# Fitting a minibinder to a charged helical surface

How does a small protein grip a surface that mixes greasy patches with charges of both signs? That was the chemical problem posed by our target, a dATP/dGTP diphosphohydrolase N-terminal domain-containing protein from Gammaproteobacteria. Every structure and outcome here was a computational prediction, and none came from an assay.

The target: MTKLTGWQLIANERKRQIKEEGWSLSHDDQHGAGVLASAALCYRDASGPDSVMPHNWPWDATWWKPKSRERNLERAGALYQAAAEVAERAQEYRVRDDLREHVASCANLLDSILEIEAN

The starting binder, 90 residues long: MSDEFKRKIRDAMVEELKKQGVPVNDEMIDSIGKMLSLIKGPIVKSGLSEEELLELAREAAKEFAEKKENKEVDALILIFIEKIGEKVAQ

Predicted starting complex, target first:
Amino acid sequence: MTKLTGWQLIANERKRQIKEEGWSLSHDDQHGAGVLASAALCYRDASGPDSVMPHNWPWDATWWKPKSRERNLERAGALYQAAAEVAERAQEYRVRDDLREHVASCANLLDSILEIEAN
Amino acid sequence: MSDEFKRKIRDAMVEELKKQGVPVNDEMIDSIGKMLSLIKGPIVKSGLSEEELLELAREAAKEFAEKKENKEVDALILIFIEKIGEKVAQ
């Protein structure tokens, strides 16, 4: 059985956010790339379900719902992906490229975790 | 993955987008190339042949063109990643 890659897990989470949580392009544009990236960083740094809500969490505390390290990284990658798309629509290409690198970093971290568990 | 093969994947996507009537400018071509570099890991780890990867690239571009909603290169690349995962899982 083939395990999903970190990029596949992030793609699945982005898709779920759009379809199941109503994250439209206009919803993402209303938040802006900075807010989305701040939320992404909060999840990227969250080690597990008991992670304390960071001071820089940009939304209501009731939306802070950390899960396993793996799930937090999937959410972080998907949020960075949403932020990169906002930046592209705003023609902020350097910001977009920086955010794409953050998505890749989340994917690489996921791959590392999955490889350890597989071995 | 060599820079040459990355360019082959990029070119296959661009050719399919043009075939489907999607406008393609230099920024889009550059963006595709940059994103392909970021996903080198999954491409190499897939173990798929160059021929299989090129076919999936064309299929991803075709699906991207059909969806009409999303204009960002990121959507195209995520479709490609999804197709790689599906092919490996068969």

The binder approached mainly through helices 2 and 4. Each design was made from the best so far, the incumbent, and compared with it. Mutations were always in the binder.

## The two helices and their contacts

We began with arginine in place of Leu78, a helix 4 residue that lay against the target's Trp7, Ala11, Arg14 and Gln81. So here was the deal: predicted binding was far worse. No reliable pose emerged, perhaps because a positive charge had entered a partly nonpolar patch beside a target arginine.

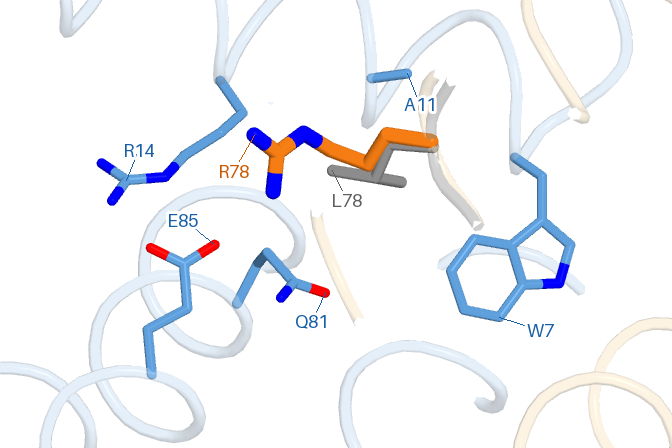
Arginine in place of Leu78, overlaid on the earlier pose near Trp7, Ala11, Arg14 and Gln81, with the old side chain gray, the new orange and the target blue. Throughout, dashed lines are the polar contacts of just the one model drawn; some don't hold up in repeat predictions, and the text doesn't count them.

Next came tyrosine in place of Glu27 and aspartate in place of Glu69. Glu27, in helix 2, touched the target's Tyr93 and formed a salt bridge with its Arg96; Glu69, in a loop, grazed its Leu25. For this mutant, computed binding diminished. Neither newcomer kept a steady contact, and the lost bridge was the likelier cost.

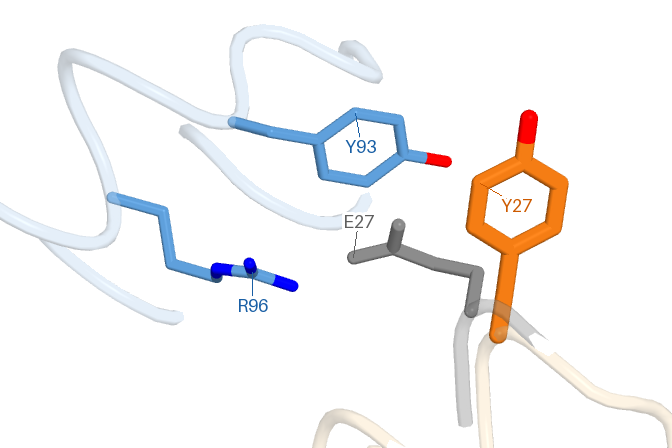
Tyrosine in place of Glu27, with target Tyr93 and Arg96.

On helix 4, we tried glutamate in place of Asp74 and alanine in place of Ile81. Asp74 hydrogen-bonded to the target's Gln81 and bridged to its Arg100, while Ile81 rested on its Trp7 and Gln8. Set against the target, this variant showed a large predicted loss in affinity. With no dependable pose, either the longer acid or the smaller hydrophobe could have been responsible.

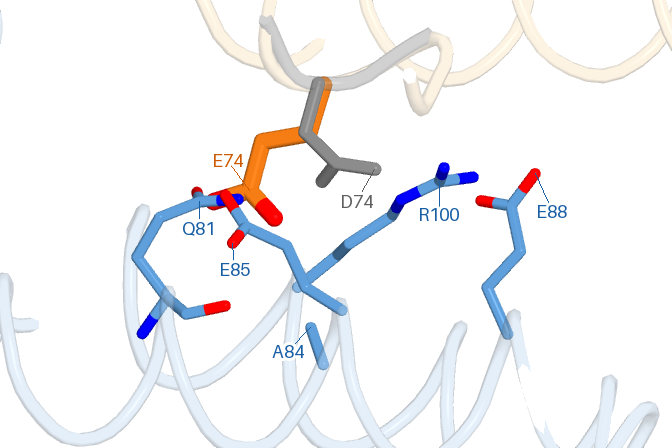
Glutamate in place of Asp74, overlaid on the earlier pose near target Gln81, Glu85, Glu88 and Arg100.

Then came phenylalanine in place of Leu78, in that patch by the target's Trp7. Computationally, it compared favorably with the incumbent and replaced it. The ring met the target's Trp7, Ala11 and Gln81, and its broad face probably covered them better.

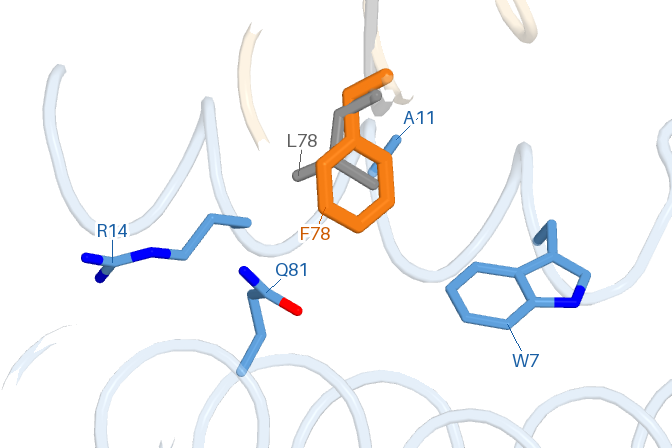
Phenylalanine in place of Leu78, with target Trp7, Ala11, Arg14 and Gln81.

## The loop and the edges of the site

The next design had serine in place of both Gly41 and Glu72. Gly41, in helix 2, had no steady partner; Glu72, in the loop, bridged to the target's Arg89 but crowded its Glu85 and Glu88. Modeling suggested that the binder gained affinity, and it became the incumbent. Ser41 hydrogen-bonded to the target's Asp111 and Ser72 to its Glu88, and the backbone of binder Leu38 gained a hydrogen bond to target Trp7. New bonds or reduced repulsion could have explained the gain.

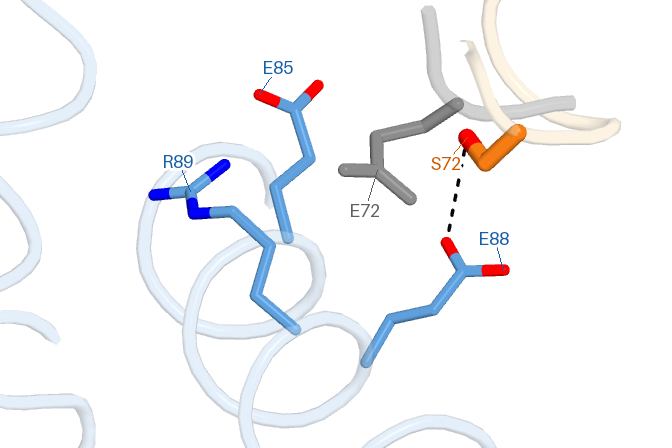
Serine in place of Glu72, with target Glu85, Glu88 and Arg89.

What about glycine in place of Ser41 and alanine in place of Ser72, removing both hydrogen-bonding hydroxyls? Here was the deal: predicted binding was about the same, and the serines stayed. Gly41 lost contact, while Ala72 leaned on the target's Glu88. So the earlier gain had probably come from removing the acid at 72.

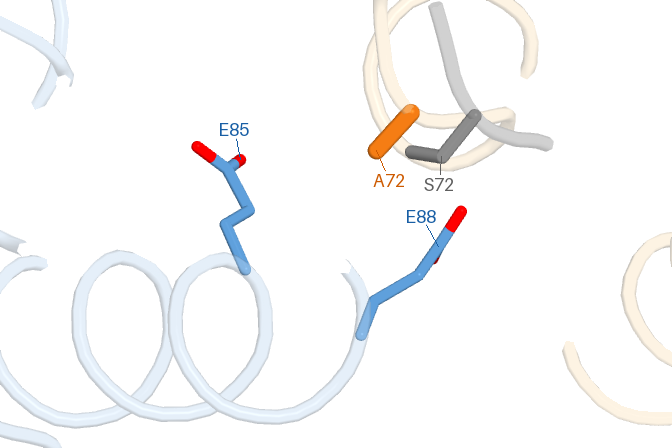
Alanine in place of Ser72, with target Glu85 and Glu88.

We then tried alanine in place of Pro42, which touched the target's Thr5 and Trp7, and valine in place of Ile81, which touched its Trp7 and Gln8. Modeled binding was roughly preserved, and the incumbent stood. Both smaller residues still reached the tryptophan, which may have been enough, even though binder Ser41 lost its hydrogen bond.

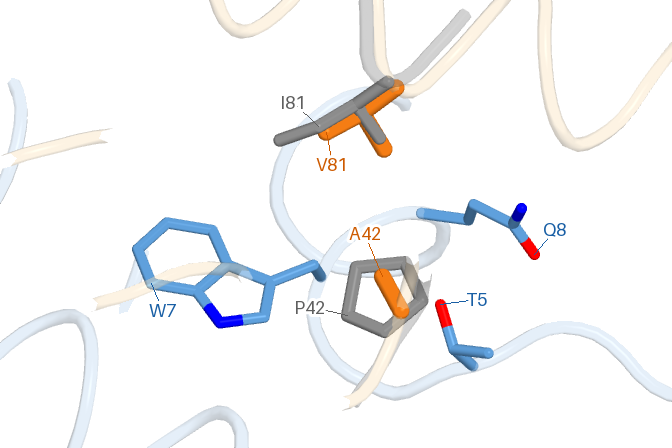
Alanine in place of Pro42 and valine in place of Ile81, with target Thr5, Trp7 and Gln8.

## Across from the target's Arg96 and Trp7

Now take glutamine in place of Glu27, the partner of the target's Arg96. This variant showed a large computed loss in affinity. Gln27 touched the target's Tyr93 but made no salt bridge, and binder Lys34 now sat near the like-charged Arg96. Because the shape hardly changed, the missing charge was the likely cause.

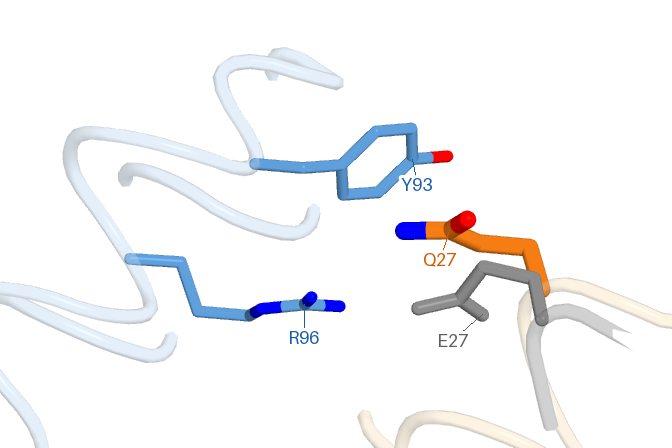
Glutamine in place of Glu27, with target Tyr93 and Arg96.

Another design put serine in place of the bridging Glu27 and leucine in place of Phe78, the ring against the target's Trp7. Computationally, it bound unfavorably compared with the incumbent. Ser27 found no lasting partner, and Leu78 kept the target's Ala11 and Gln81 but missed Trp7. Both probably contributed, though the contacts did not explain why this loss was milder than glutamine's.

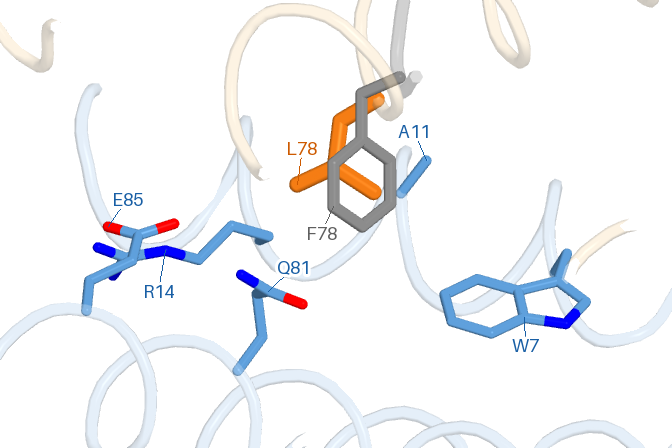
Leucine in place of Phe78, with target Trp7, Ala11, Arg14 and Gln81.

Next we had aspartate in place of Glu27, again facing the target's Arg96, and glutamate in place of Ala89, a helix 4 residue without steady contacts. Modeling suggested a gain in affinity, and this became the incumbent. Asp27 kept the bridge despite nearing the target's Glu88, and Glu89 just brushed its Thr2. The shorter acid may have fitted better, but neither mutation was tested alone.

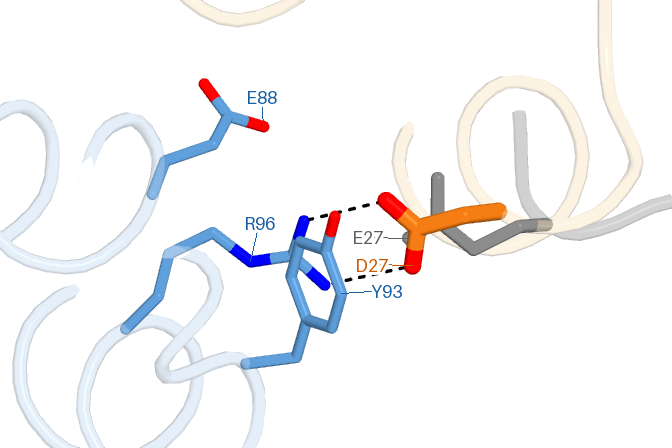
Aspartate in place of Glu27, with target Glu88, Tyr93 and Arg96.

Then came alanine in place of both Asp27 and Phe78, the partners of the target's Arg96 and Trp7. The deal this time was far worse predicted binding. Neither alanine held a contact, and the binder's Ser41 and Ser72 lost their hydrogen bonds, as though two anchors had been lifted together.

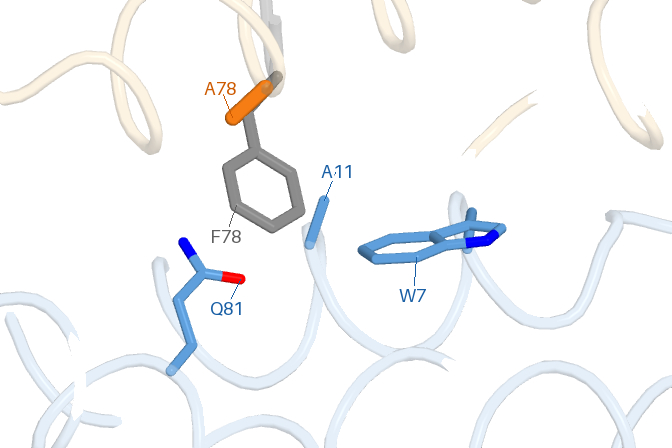
Alanine in place of Phe78, with target Trp7, Ala11 and Gln81.

We followed with aspartate in place of Phe78, on the tryptophan patch, and valine in place of Gly85, which skimmed the target's Gln8 from helix 4. Computed binding diminished. Val85 settled against Gln8, but Asp78 only grazed the target's Ala11. A small charged group presumably could not replace the ring.

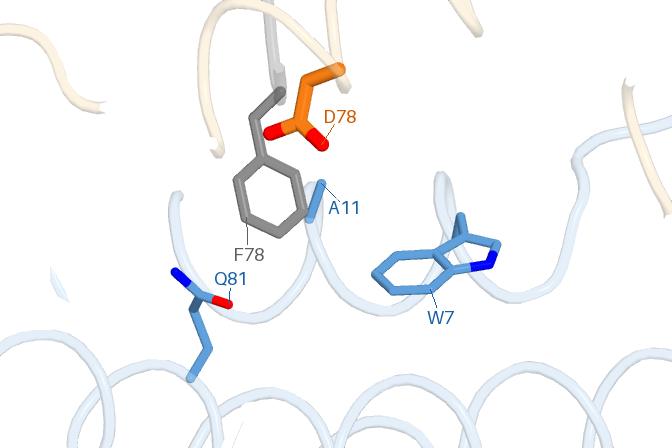
Aspartate in place of Phe78, with target Trp7, Ala11 and Gln81.

## The middle of helix 2

Here we tried glutamine in place of Leu38 and arginine in place of Pro42. Leu38 lay against the target's Arg100 and Ala104, its backbone bonded to Trp7; Pro42 touched the target's Thr5 and Trp7. The variant showed a predicted loss in affinity. Gln38 hydrogen-bonded to the target's Glu101 and Arg42 bridged to its Asp111, but the links from 38 to Trp7 and Arg100 vanished, as did the bond from binder Ser41. The new polar contacts apparently did not repay those losses.

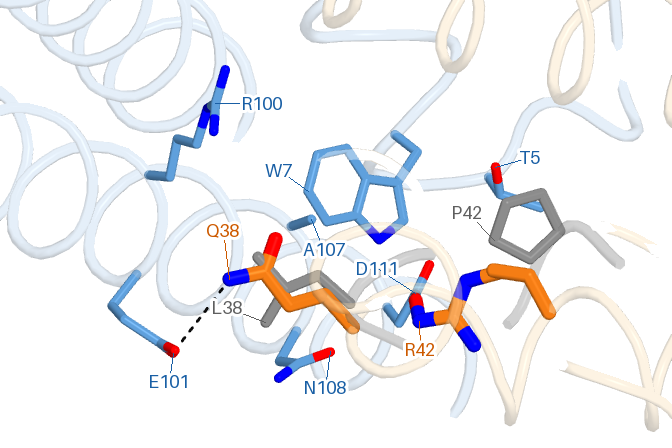
Glutamine in place of Leu38 and arginine in place of Pro42, with target Trp7, Arg100, Glu101 and Asp111.

Serine in place of Leu38 changed only that residue lying across the target's Arg100 and Ala104. Computationally, it compared unfavorably with the incumbent. The backbone bond to target Trp7 survived while the side-chain contacts disappeared, suggesting that leucine's nonpolar bulk mattered.

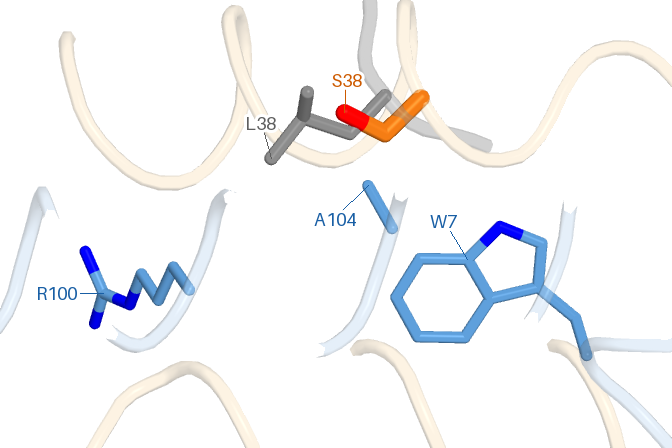
Serine in place of Leu38, with target Trp7, Arg100 and Ala104.

A turn away, we put arginine in place of Met35, which also rested on the target's Arg100. Modeling suggested that the binder lost a great deal of affinity. No trustworthy pose remained, plausibly because one positive charge now faced another.

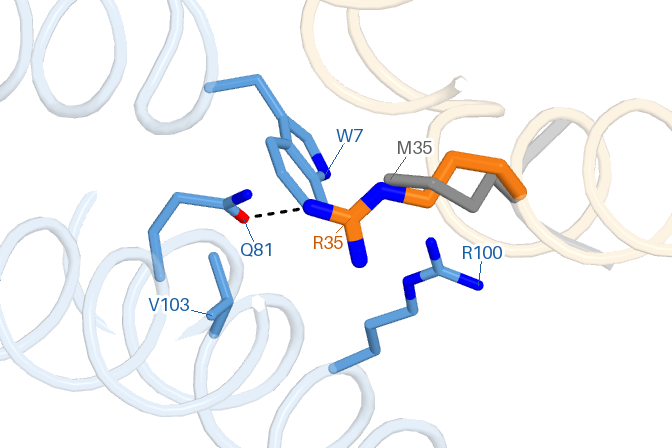
Arginine in place of Met35, with target Trp7, Gln81, Arg100 and Val103.

## The outer stretch of helix 4

We tried arginine in place of Glu82, which bridged to the target's Lys15, and glutamine in place of Val88, which brushed its Thr2. Here was the deal: predicted binding was worse. Gln88 hydrogen-bonded to the target's Gln8, but Arg82 lay against its Ala11 and Lys15, probably turning an attraction into a repulsion.

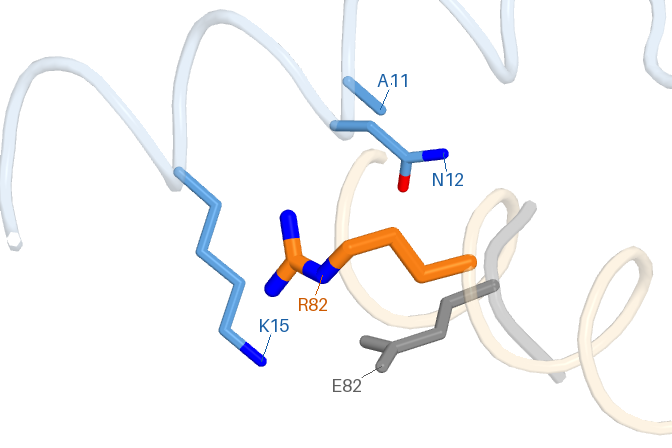
Arginine in place of Glu82, with target Ala11, Asn12 and Lys15.

## The whole interface

The best design carried five mutations: Asp27, Ser41, Ser72, Phe78 and Glu89. It was predicted to bind far better than the start, with a confidently modeled interface.

Its sequence: MSDEFKRKIRDAMVEELKKQGVPVNDDMIDSIGKMLSLIKSPIVKSGLSEEELLELAREAAKEFAEKKENKSVDALIFIFIEKIGEKVEQ

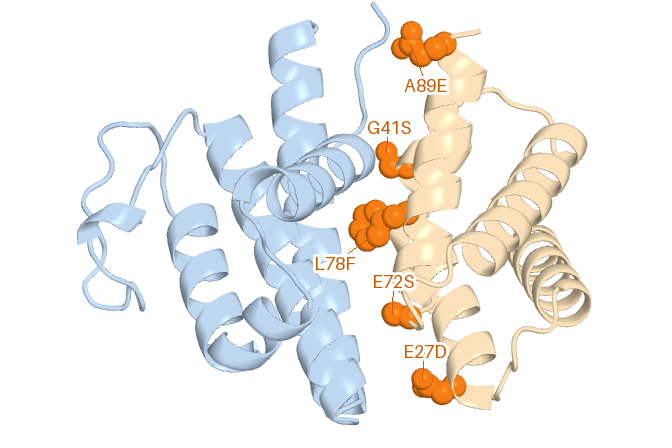
The final complex, with the target pale blue, the binder pale orange and the side chains that differ from the start as orange spheres.

So what did this target want? The predictions favored nonpolar cover around its Trp7 and Arg100: an aromatic ring at binder position 78, leucine at 38 and methionine at 35, with modest trimming tolerated at 42 and 81. They favored an acid at 27 facing the target's Arg96 and, on evidence from paired mutations only, keeping Asp74 for its Arg100 and Glu82 for its Lys15. Beside the target's Glu85 and Glu88, a small neutral residue suited binder position 72.

They disfavored a charge or a tiny side chain at 78, a neutral residue at 27, polar residues at 38, and arginine facing the target's own positive charges. Extra hydrogen bonds did not appear to make up for losing the nonpolar cover or those salt bridges.